The target is a DUF7064 domain-containing protein from Gammaproteobacteria. Its binding site is mostly β-strand, bordered by loops, and mixes hydrophobic side chains with charged ones.

Target sequence: MGDQSWDIDGHGWRDHSWGPRYWTNIYYYRLFVANFGDDRGLMMLKRIDREGNTHRRGVLMVDNQYEQIVDMDVFTEWDDKKEPVSVQLGIRTENRKVRINGTILTVAPLRNHREINGETLECRIVEAFTEWTWDDGRPGIGITEYIEFLEDGEPVGYPL

The starting design, a 75-residue minibinder built largely of strands: HNDYLEIDFFYFDFDTDDFDFLTVEFDVEDLRKNGATILMAYLNLLDDDEAYLTLIVRKKDGKPQMLVYEVELEQ

Computed backbone of the complex, before any changes:
Amino acid sequence: MGDQSWDIDGHGWRDHSWGPRYWTNIYYYRLFVANFGDDRGLMMLKRIDREGNTHRRGVLMVDNQYEQIVDMDVFTEWDDKKEPVSVQLGIRTENRKVRINGTILTVAPLRNHREINGETLECRIVEAFTEWTWDDGRPGIGITEYIEFLEDGEPVGYPL
Amino acid sequence: HNDYLEIDFFYFDFDTDDFDFLTVEFDVEDLRKNGATILMAYLNLLDDDEAYLTLIVRKKDGKPQMLVYEVELEQ
């Protein structure tokens, strides 16, 4: 890990990105990165691979201590363009269960194409600014990323 | 002297089951001129040398805004 957040007048999270190799085995995924002040944070990913397996990874930071996420639930409210408008997260670590609710304020939908097994497939990437509330009321902000391929013009991860 | 910010992006590589990081230099001249504060940064890698960089920024009297840039990564 890089052990420093970058230092501007705000608070930078040590943000996460997935390398291109990891991209080759995604059917759809949901990624959430958030800060709740200086001492709480969230990075979590729910990915469905192209073999149909579900992968859940993440860490929760509470009181500047990292806790491995052992279970997660993601519930998305969608608009009529099948883009997310709100998200409810259920998070469990060894030490706690937390509910964290997010309102998506701005989305930047992006399109990309991928060649898989000789076939060109269209991929939708939604980058979304999200305001979060921890279940004790503490506010947070974050970046939410929804990636999914399109089949017949439809996002394969909708409505999950 | 260039007005660049070095940003370290910490990531988990599922192929190696390990953490790593990469550093992106980003030109912050326009943000500094406008008095903007960067609240969060996120990098989505498109391939070996291209990415989307997403910033959440706030100007002095404004609400947070999301800015998305296409950036080239030097190998």
């Amino acid at each position: 890990m890089g052990d420093q957040s970058w230092d501007i007048d705000g608070h930078g999270w040590r943000d996460h990105s997935w390398g291109p190799r990891y991209w080759t085995n995604i059917y759809y995924y949901r990624l959430f990165v958030a800060n709740f002040g200086d001492d709480r944070g969230l990075m979590m990913l729910k990915r469905i691979d192209r073999e149909g397996n579900t992968h859940r990874r993440g860490v929760l930071m509470v009181d500047n201590q990292y806790e491995q996420i052992v279970d997660m639930d993601v519930f998305t409210e969608w608009d009529d363009k099948k883009e997310p408008v709100s998200v409810q997260l259920g998070i469990r670590t060894e030490n706690r269960k937390v509910r964290i609710n997010g309102t998506i304020l701005t989305v930047a939908p992006l399109r990309n194409h991928r060649e898989i097994n000789g076939e060109t497939l269209e991929c939708r990437i939604v980058e979304a600014f999200t305001e979060w509330t921890w279940d004790d009321g503490r506010p947070g902000i974050g970046i939410t990323e929804y990636i999914e391929f399109l089949e017949d013009g439809e996002p394969v991860g909708y409505p999950l | 002297h260039n007005d660049y910010l070095e940003i370290d992006f910490f990531y988990f590589d599922f192929d190696t089951d390990d953490f790593d990081f990469l550093t992106v230099e980003f030109d912050v001249e326009d943000l500094r001129k406008n008095g903007a504060t960067i609240l969060m940064a996120y990098l989505n890698l498109l391939d070996d040398d291209e990415a989307y960089l997403t910033l959440i920024v706030r100007k002095k009297d404004g609400k947070p805004q999301m800015l998305v840039y296409e950036v080239e990564l030097e190998q």

All structures and changes in binding described here are computed, and none is measured. Each variant mutates the incumbent, the best binder so far, and is compared with it.

## Variant 1

In F21->M + I38->K + I56->P + M66->A, only F21 starts without a steady contact. Binder I38 rests on target W6 and I8, I56 on target F129 and I143, and M66 on target T106–A108 and E127–F129. The variant ranks far worse and is dropped. It cannot be placed reliably on the target. Lost hydrophobic packing and a proline within a strand are both plausible causes.

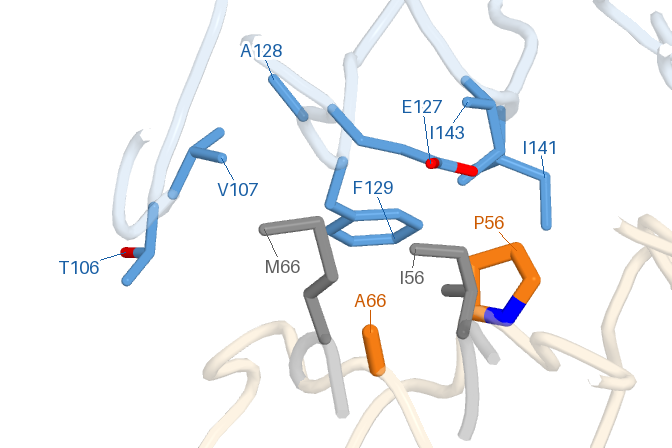
M66->A and I56->P near target V107, F129 and I143, with old side chains gray, new ones orange and target residues blue. The close-ups each come from a single predicted structure, whose polar contacts are dashed; some don't hold up in repeat predictions, and the text doesn't count them.

## Variant 2

N44->T alters a third-strand residue that lies against target E145 and hydrogen-bonds to it. This is predicted to be beneficial and becomes the incumbent. Threonine keeps those contacts and adds a hydrogen bond to target E127. Its hydroxyl probably suits the acidic pair, while its β-branched shape suits a strand.

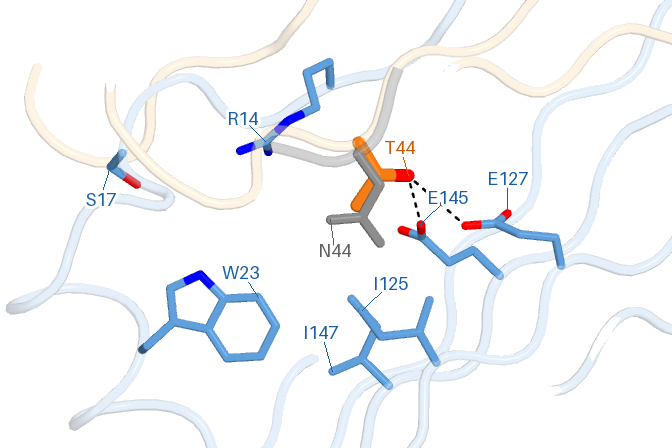
N44->T with target E127 and E145.

## Variant 3

L5->V shortens a first-strand side chain touching target W6 and I8. The mutation is predicted to be neutral and is not kept. Valine reaches the same partners, so the extra length seems unnecessary.

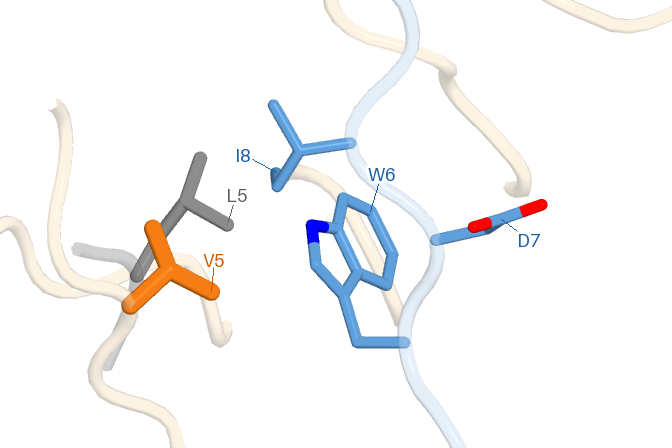
L5->V beside target W6, D7 and I8.

## Variant 4

L5->V returns in L5->V + F10->I + Y42->K + E50->D. Binder F10 pairs its backbone with target G12, and E50 has no steady partner. Y42 contacts target W13, L31, V33, I143 and E145, hydrogen-bonding to the last.

The combination ranks better, and all four mutations carry forward. In a shifted pose, binder I10 meets target H16, while K42 forms a salt bridge with target E145 and still lies along target L31 and I143. Lysine's greasy stem and charged tip fit that mixed surface, but no single mutation can be credited.

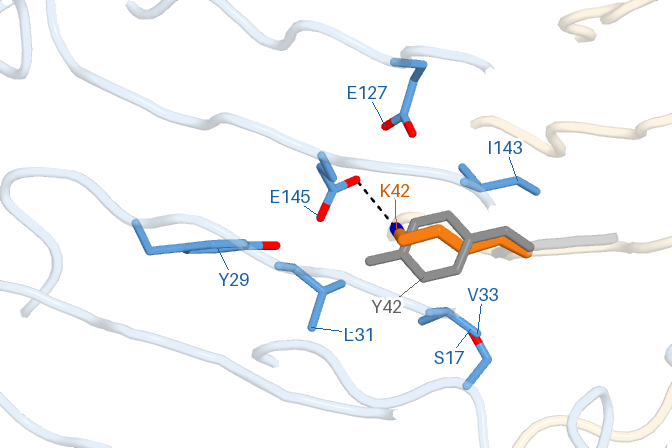
Y42->K among target L31, V33, I143 and E145.

## Variant 5

The mutations are Y11->E + F14->I + L43->Q + Y52->F. Binder Y11 grazes target S17 and G19, and L43 grazes target S17. F14 sits against target P20, L45 and R47, and Y52 against target L110 and I125.

Binding is predicted to weaken greatly, so the incumbent stays. The pose moves: binder E11 and Q43 engage target R14, F52 loses target I125, and binder L45 loses its backbone hydrogen bond to target W23. The new polar contacts apparently do not repay what is lost.

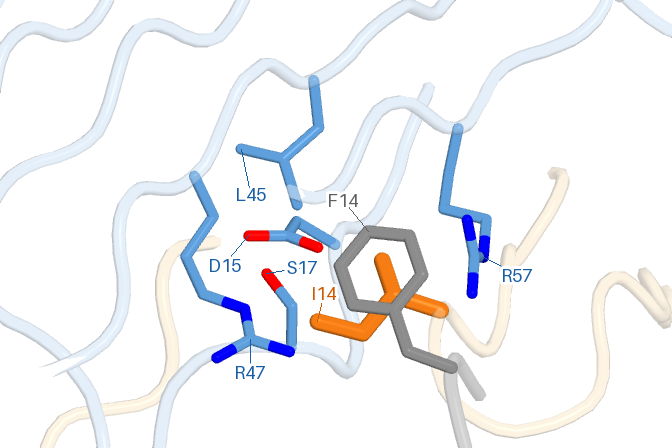
F14->I near target S17, L45, R47 and R57, with the old binder laid onto the new pose.

## Variant 6

D61->N removes a charge from a binder loop position with no steady target contact. It ranks about level and is set aside. Asparagine finds no partner either, which probably explains the indifference.

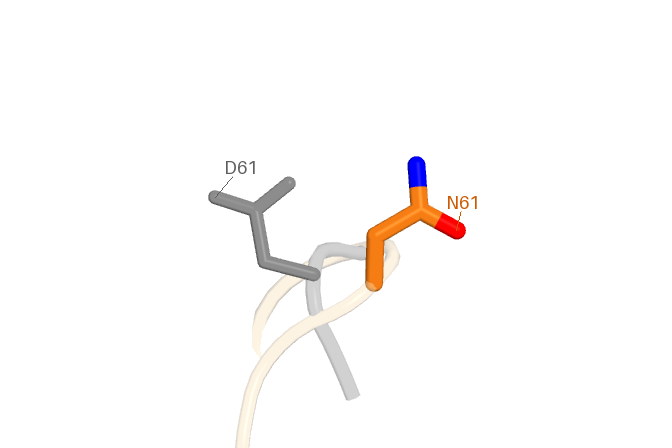
D61->N, with no target residue close enough to draw.

## Variant 7

L39->V trims a third-strand residue resting on target I141. Predicted binding is essentially unchanged, and leucine stays. Valine only brushes that isoleucine while neighboring binder M40 rearranges its contacts, suggesting that close packing at 39 is dispensable.

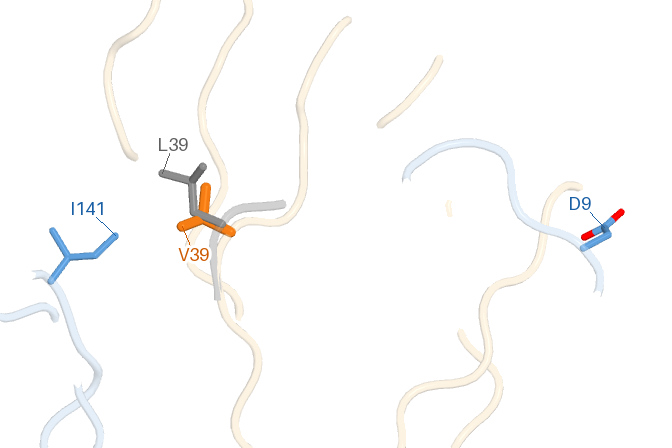
L39->V near target D9 and I141.

## Variant 8

L46->Y changes a loop residue whose backbone hydrogen-bonds to target R114. The mutation is predicted to be deleterious and is discarded. Tyrosine leans on target W23 instead, the pose shifts, and binder F14, F19 and L45 lose contacts with target P20, W18 and R21, respectively. Accommodating the ring may pull this end of the binder out of place.

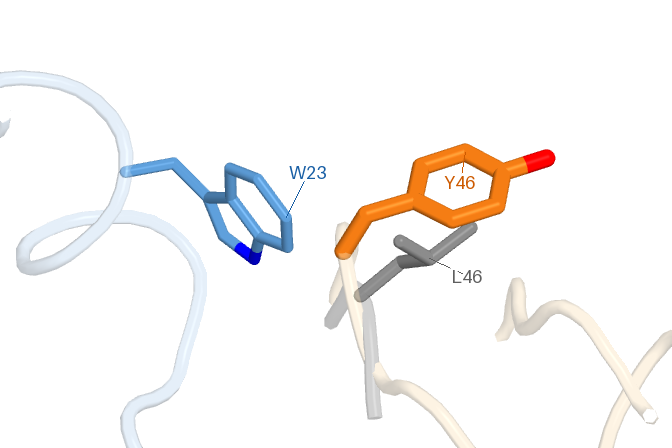
L46->Y beside target W23, with the old binder laid onto the new pose.

## Variant 9

F19->D + L39->M + L45->F + M66->R replaces four contacting residues. Binder F19 touches target W18, L39 target I141, and L45 target R21 and W23, while M66 covers target T106, A108 and E127–F129. This set ranks far worse and is not adopted. No dependable bound arrangement emerges. Putting charges in place of hydrophobic F19 and M66 is a likely cost, though neither is tested alone.

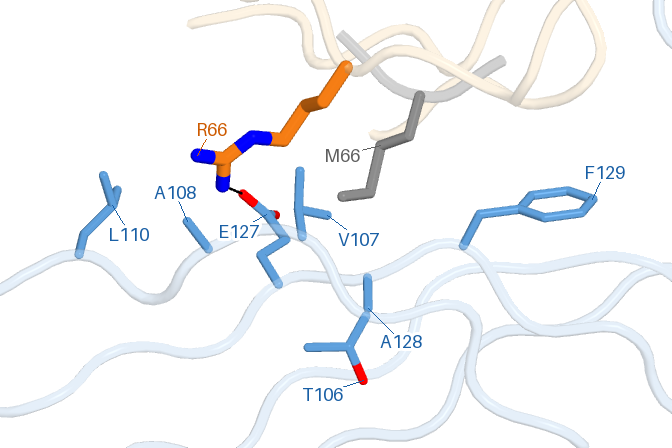
M66->R near target T106–A108 and E127–F129.

## Variant 10

D47->E lengthens an acidic loop residue that just reaches target R114. The effect is predicted to be neutral, leaving the incumbent in place. Glutamate does form a salt bridge with that arginine, but such a pair may gain little over contact with water.

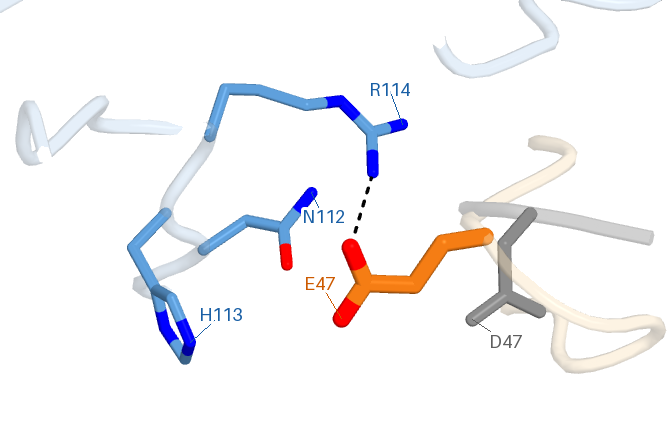
D47->E beside target N112, H113 and R114.

## Variant 11

In F12->L + K63->E + P64->K, binder F12 starts against target R57 and P64 against target F129, while K63 has no regular partner. Together these are predicted to strengthen binding, giving a new incumbent.

Both side-chain contacts survive, and binder L12 adds backbone pairing with target G19 and R21. Leucine may let the first strand settle closer, or removing the proline may help the fifth strand. Their contributions cannot be separated.

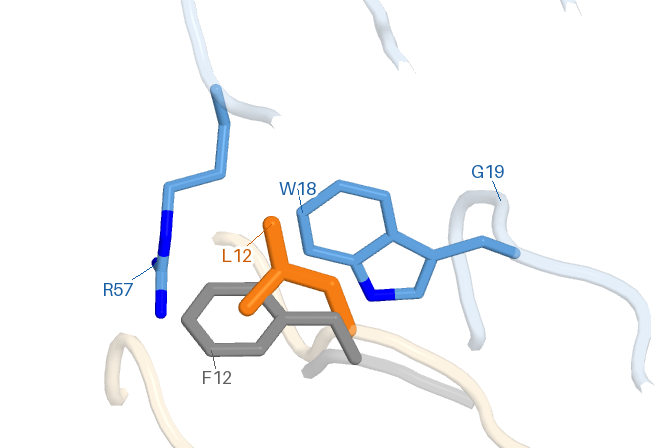
F12->L near target W18, G19 and R57.

## Variant 12

F14->M + L45->I + L46->Y + D47->N alters two neighboring regions of the interface. Binder F14 contacts target P20, I26, L45 and R47. Binder L45 touches target R21 and bonds through its backbone to target W23, L46 does likewise to target R114, and D47 skims that arginine.

The variant is predicted to be strongly deleterious and is dropped. The pose shifts, both backbone bonds disappear, and binder I10 unpairs from target S17. L46->Y ranked worse alone, so it probably contributes here.

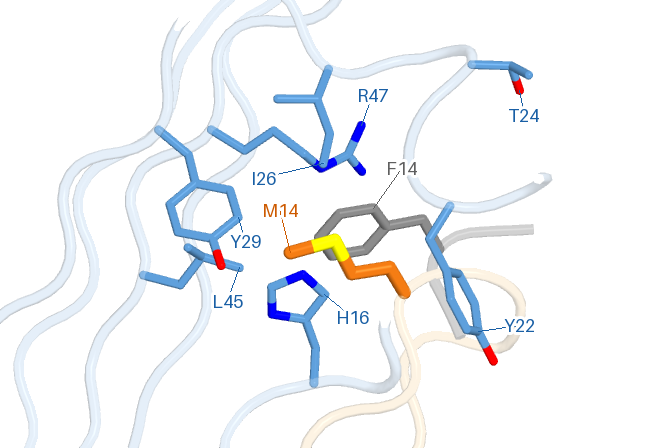
F14->M near target Y22, L45 and R47.

## Variant 13

K42->I replaces the lysine that salt-bridges target E145 and contacts target S17, L31 and I143. The two designs rank about equally, so lysine remains. Isoleucine fits against target V33, I143 and E145, and binder M40 gains contacts nearby. Hydrophobic packing can apparently stand in for the salt bridge.

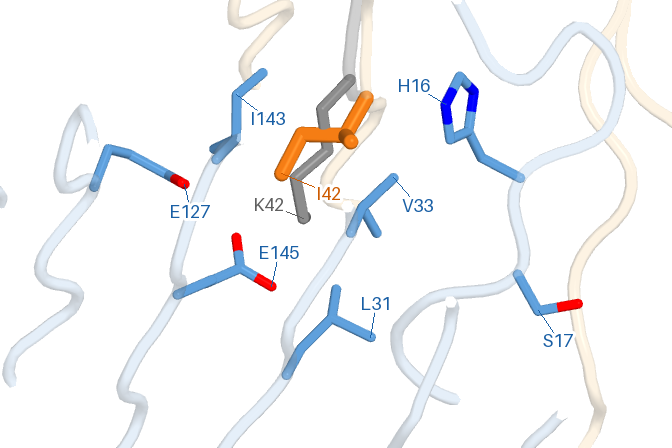
K42->I among target L31, V33, I143 and E145.

## Variant 14

Next comes D17->Y + L31->M + L43->Q + Y52->D. Binder D17 salt-bridges target R57, the L43 backbone bonds to target S17, and Y52 rests on target L110 and I125. Binder L31, in the helix, has no steady contact.

It ranks far worse, and the incumbent is retained. Binder Y17 spreads over target R57–V59, but D52 sits near the like charge of target E127, a probable penalty. Q43 again engages target R14, and the first strand slips toward target G12 and W13, as in variant 5. Both variants alter 43 and 52, so either position could be responsible.

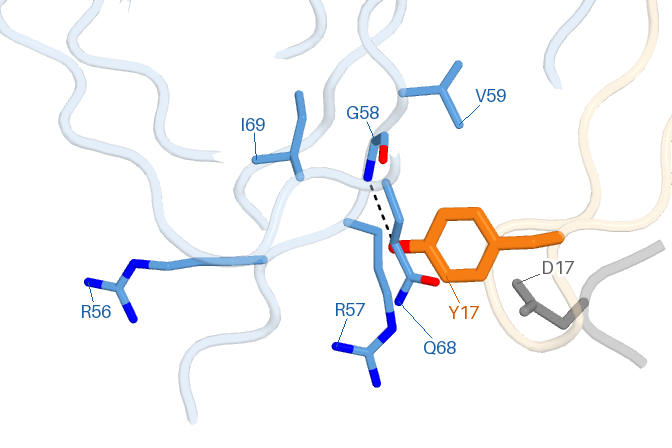
D17->Y near target R57, G58, V59 and Q68, with the old binder laid onto the new pose.

## Variant 15

L31->V shortens that same noncontacting helix residue. No real change in binding is predicted, and it is not carried forward. Valine also lacks a steady partner, yet the pose shifts and binder E6 gains a salt bridge to target R14 as other contacts lapse. Local contacts do not explain the movement.

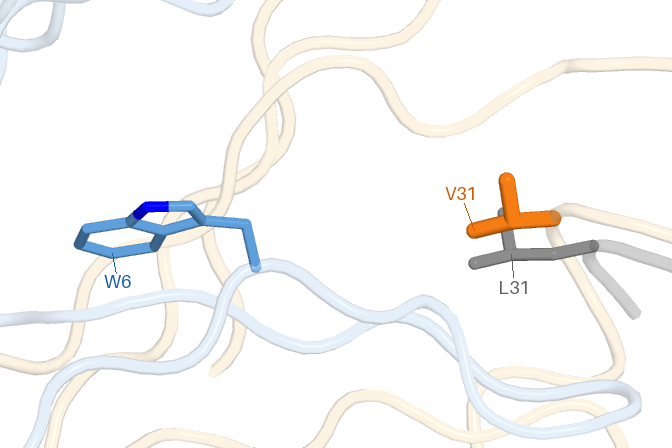
Binder L31->V with target W6.

## Variant 16

L45->P acts at the end of the third strand, where leucine touches target R21 and its backbone bonds to target W23. Proline is predicted to strengthen binding and is kept. Both contacts persist, and binder L22 now also meets target R21. The ring may hold the backbone in a suitable shape as it enters the loop.

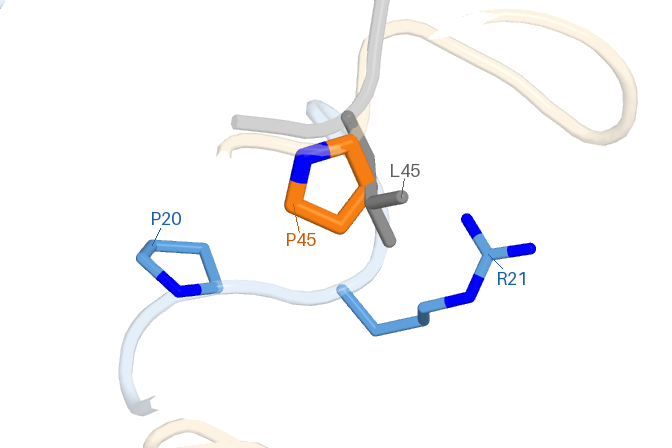
L45->P beside target P20 and R21.

## What the target wants

Variant 16 is the best design overall and ranks far better than the start, with a confidently predicted interface. It carries L5->V + F10->I + F12->L + Y42->K + N44->T + L45->P + E50->D + K63->E + P64->K.

Final sequence: HNDYVEIDFIYLDFDTDDFDFLTVEFDVEDLRKNGATILMAKLTPLDDDDAYLTLIVRKKDGEKQMLVYEVELEQ

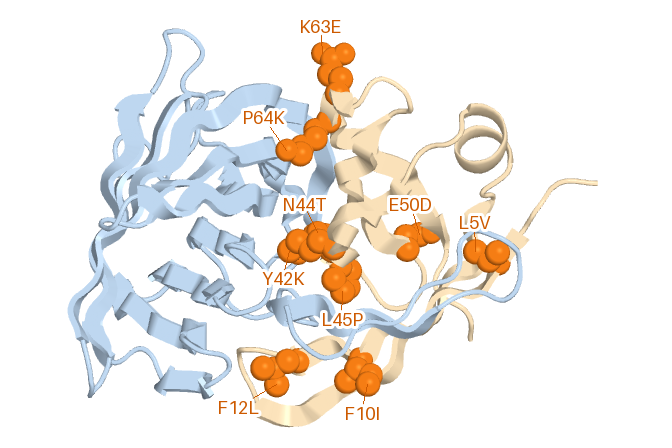
The final complex, with the target pale blue, the binder pale orange and side chains that differ from the start as orange spheres.

The predictions favor a first strand that pairs backbone to backbone along target W13–G19, with aliphatic residues at binder 10 and 12 and phenylalanine at 14 against target W18, L45 and R57. Binder M40, I56 and M66 supply hydrophobic cover for the surface around target F129 and I143, and Y52 covers target L110 and I125. These roles come from the modelled contacts, since none of these residues is mutated alone.

The clearest single preferences are threonine at binder 44, bonding to target E127 and E145, and proline at 45. Position 42 accepts either lysine or isoleucine against target I143 and E145, and the conservative changes at 5, 31, 39, 47 and 61 matter little.

The predictions disfavor tyrosine at 46. With less certainty, because the mutations come in groups, they also argue against glutamine at 43, an acid at 52, proline at 56, and shrinking or charging the hydrophobic side chains at 19, 38 and 66.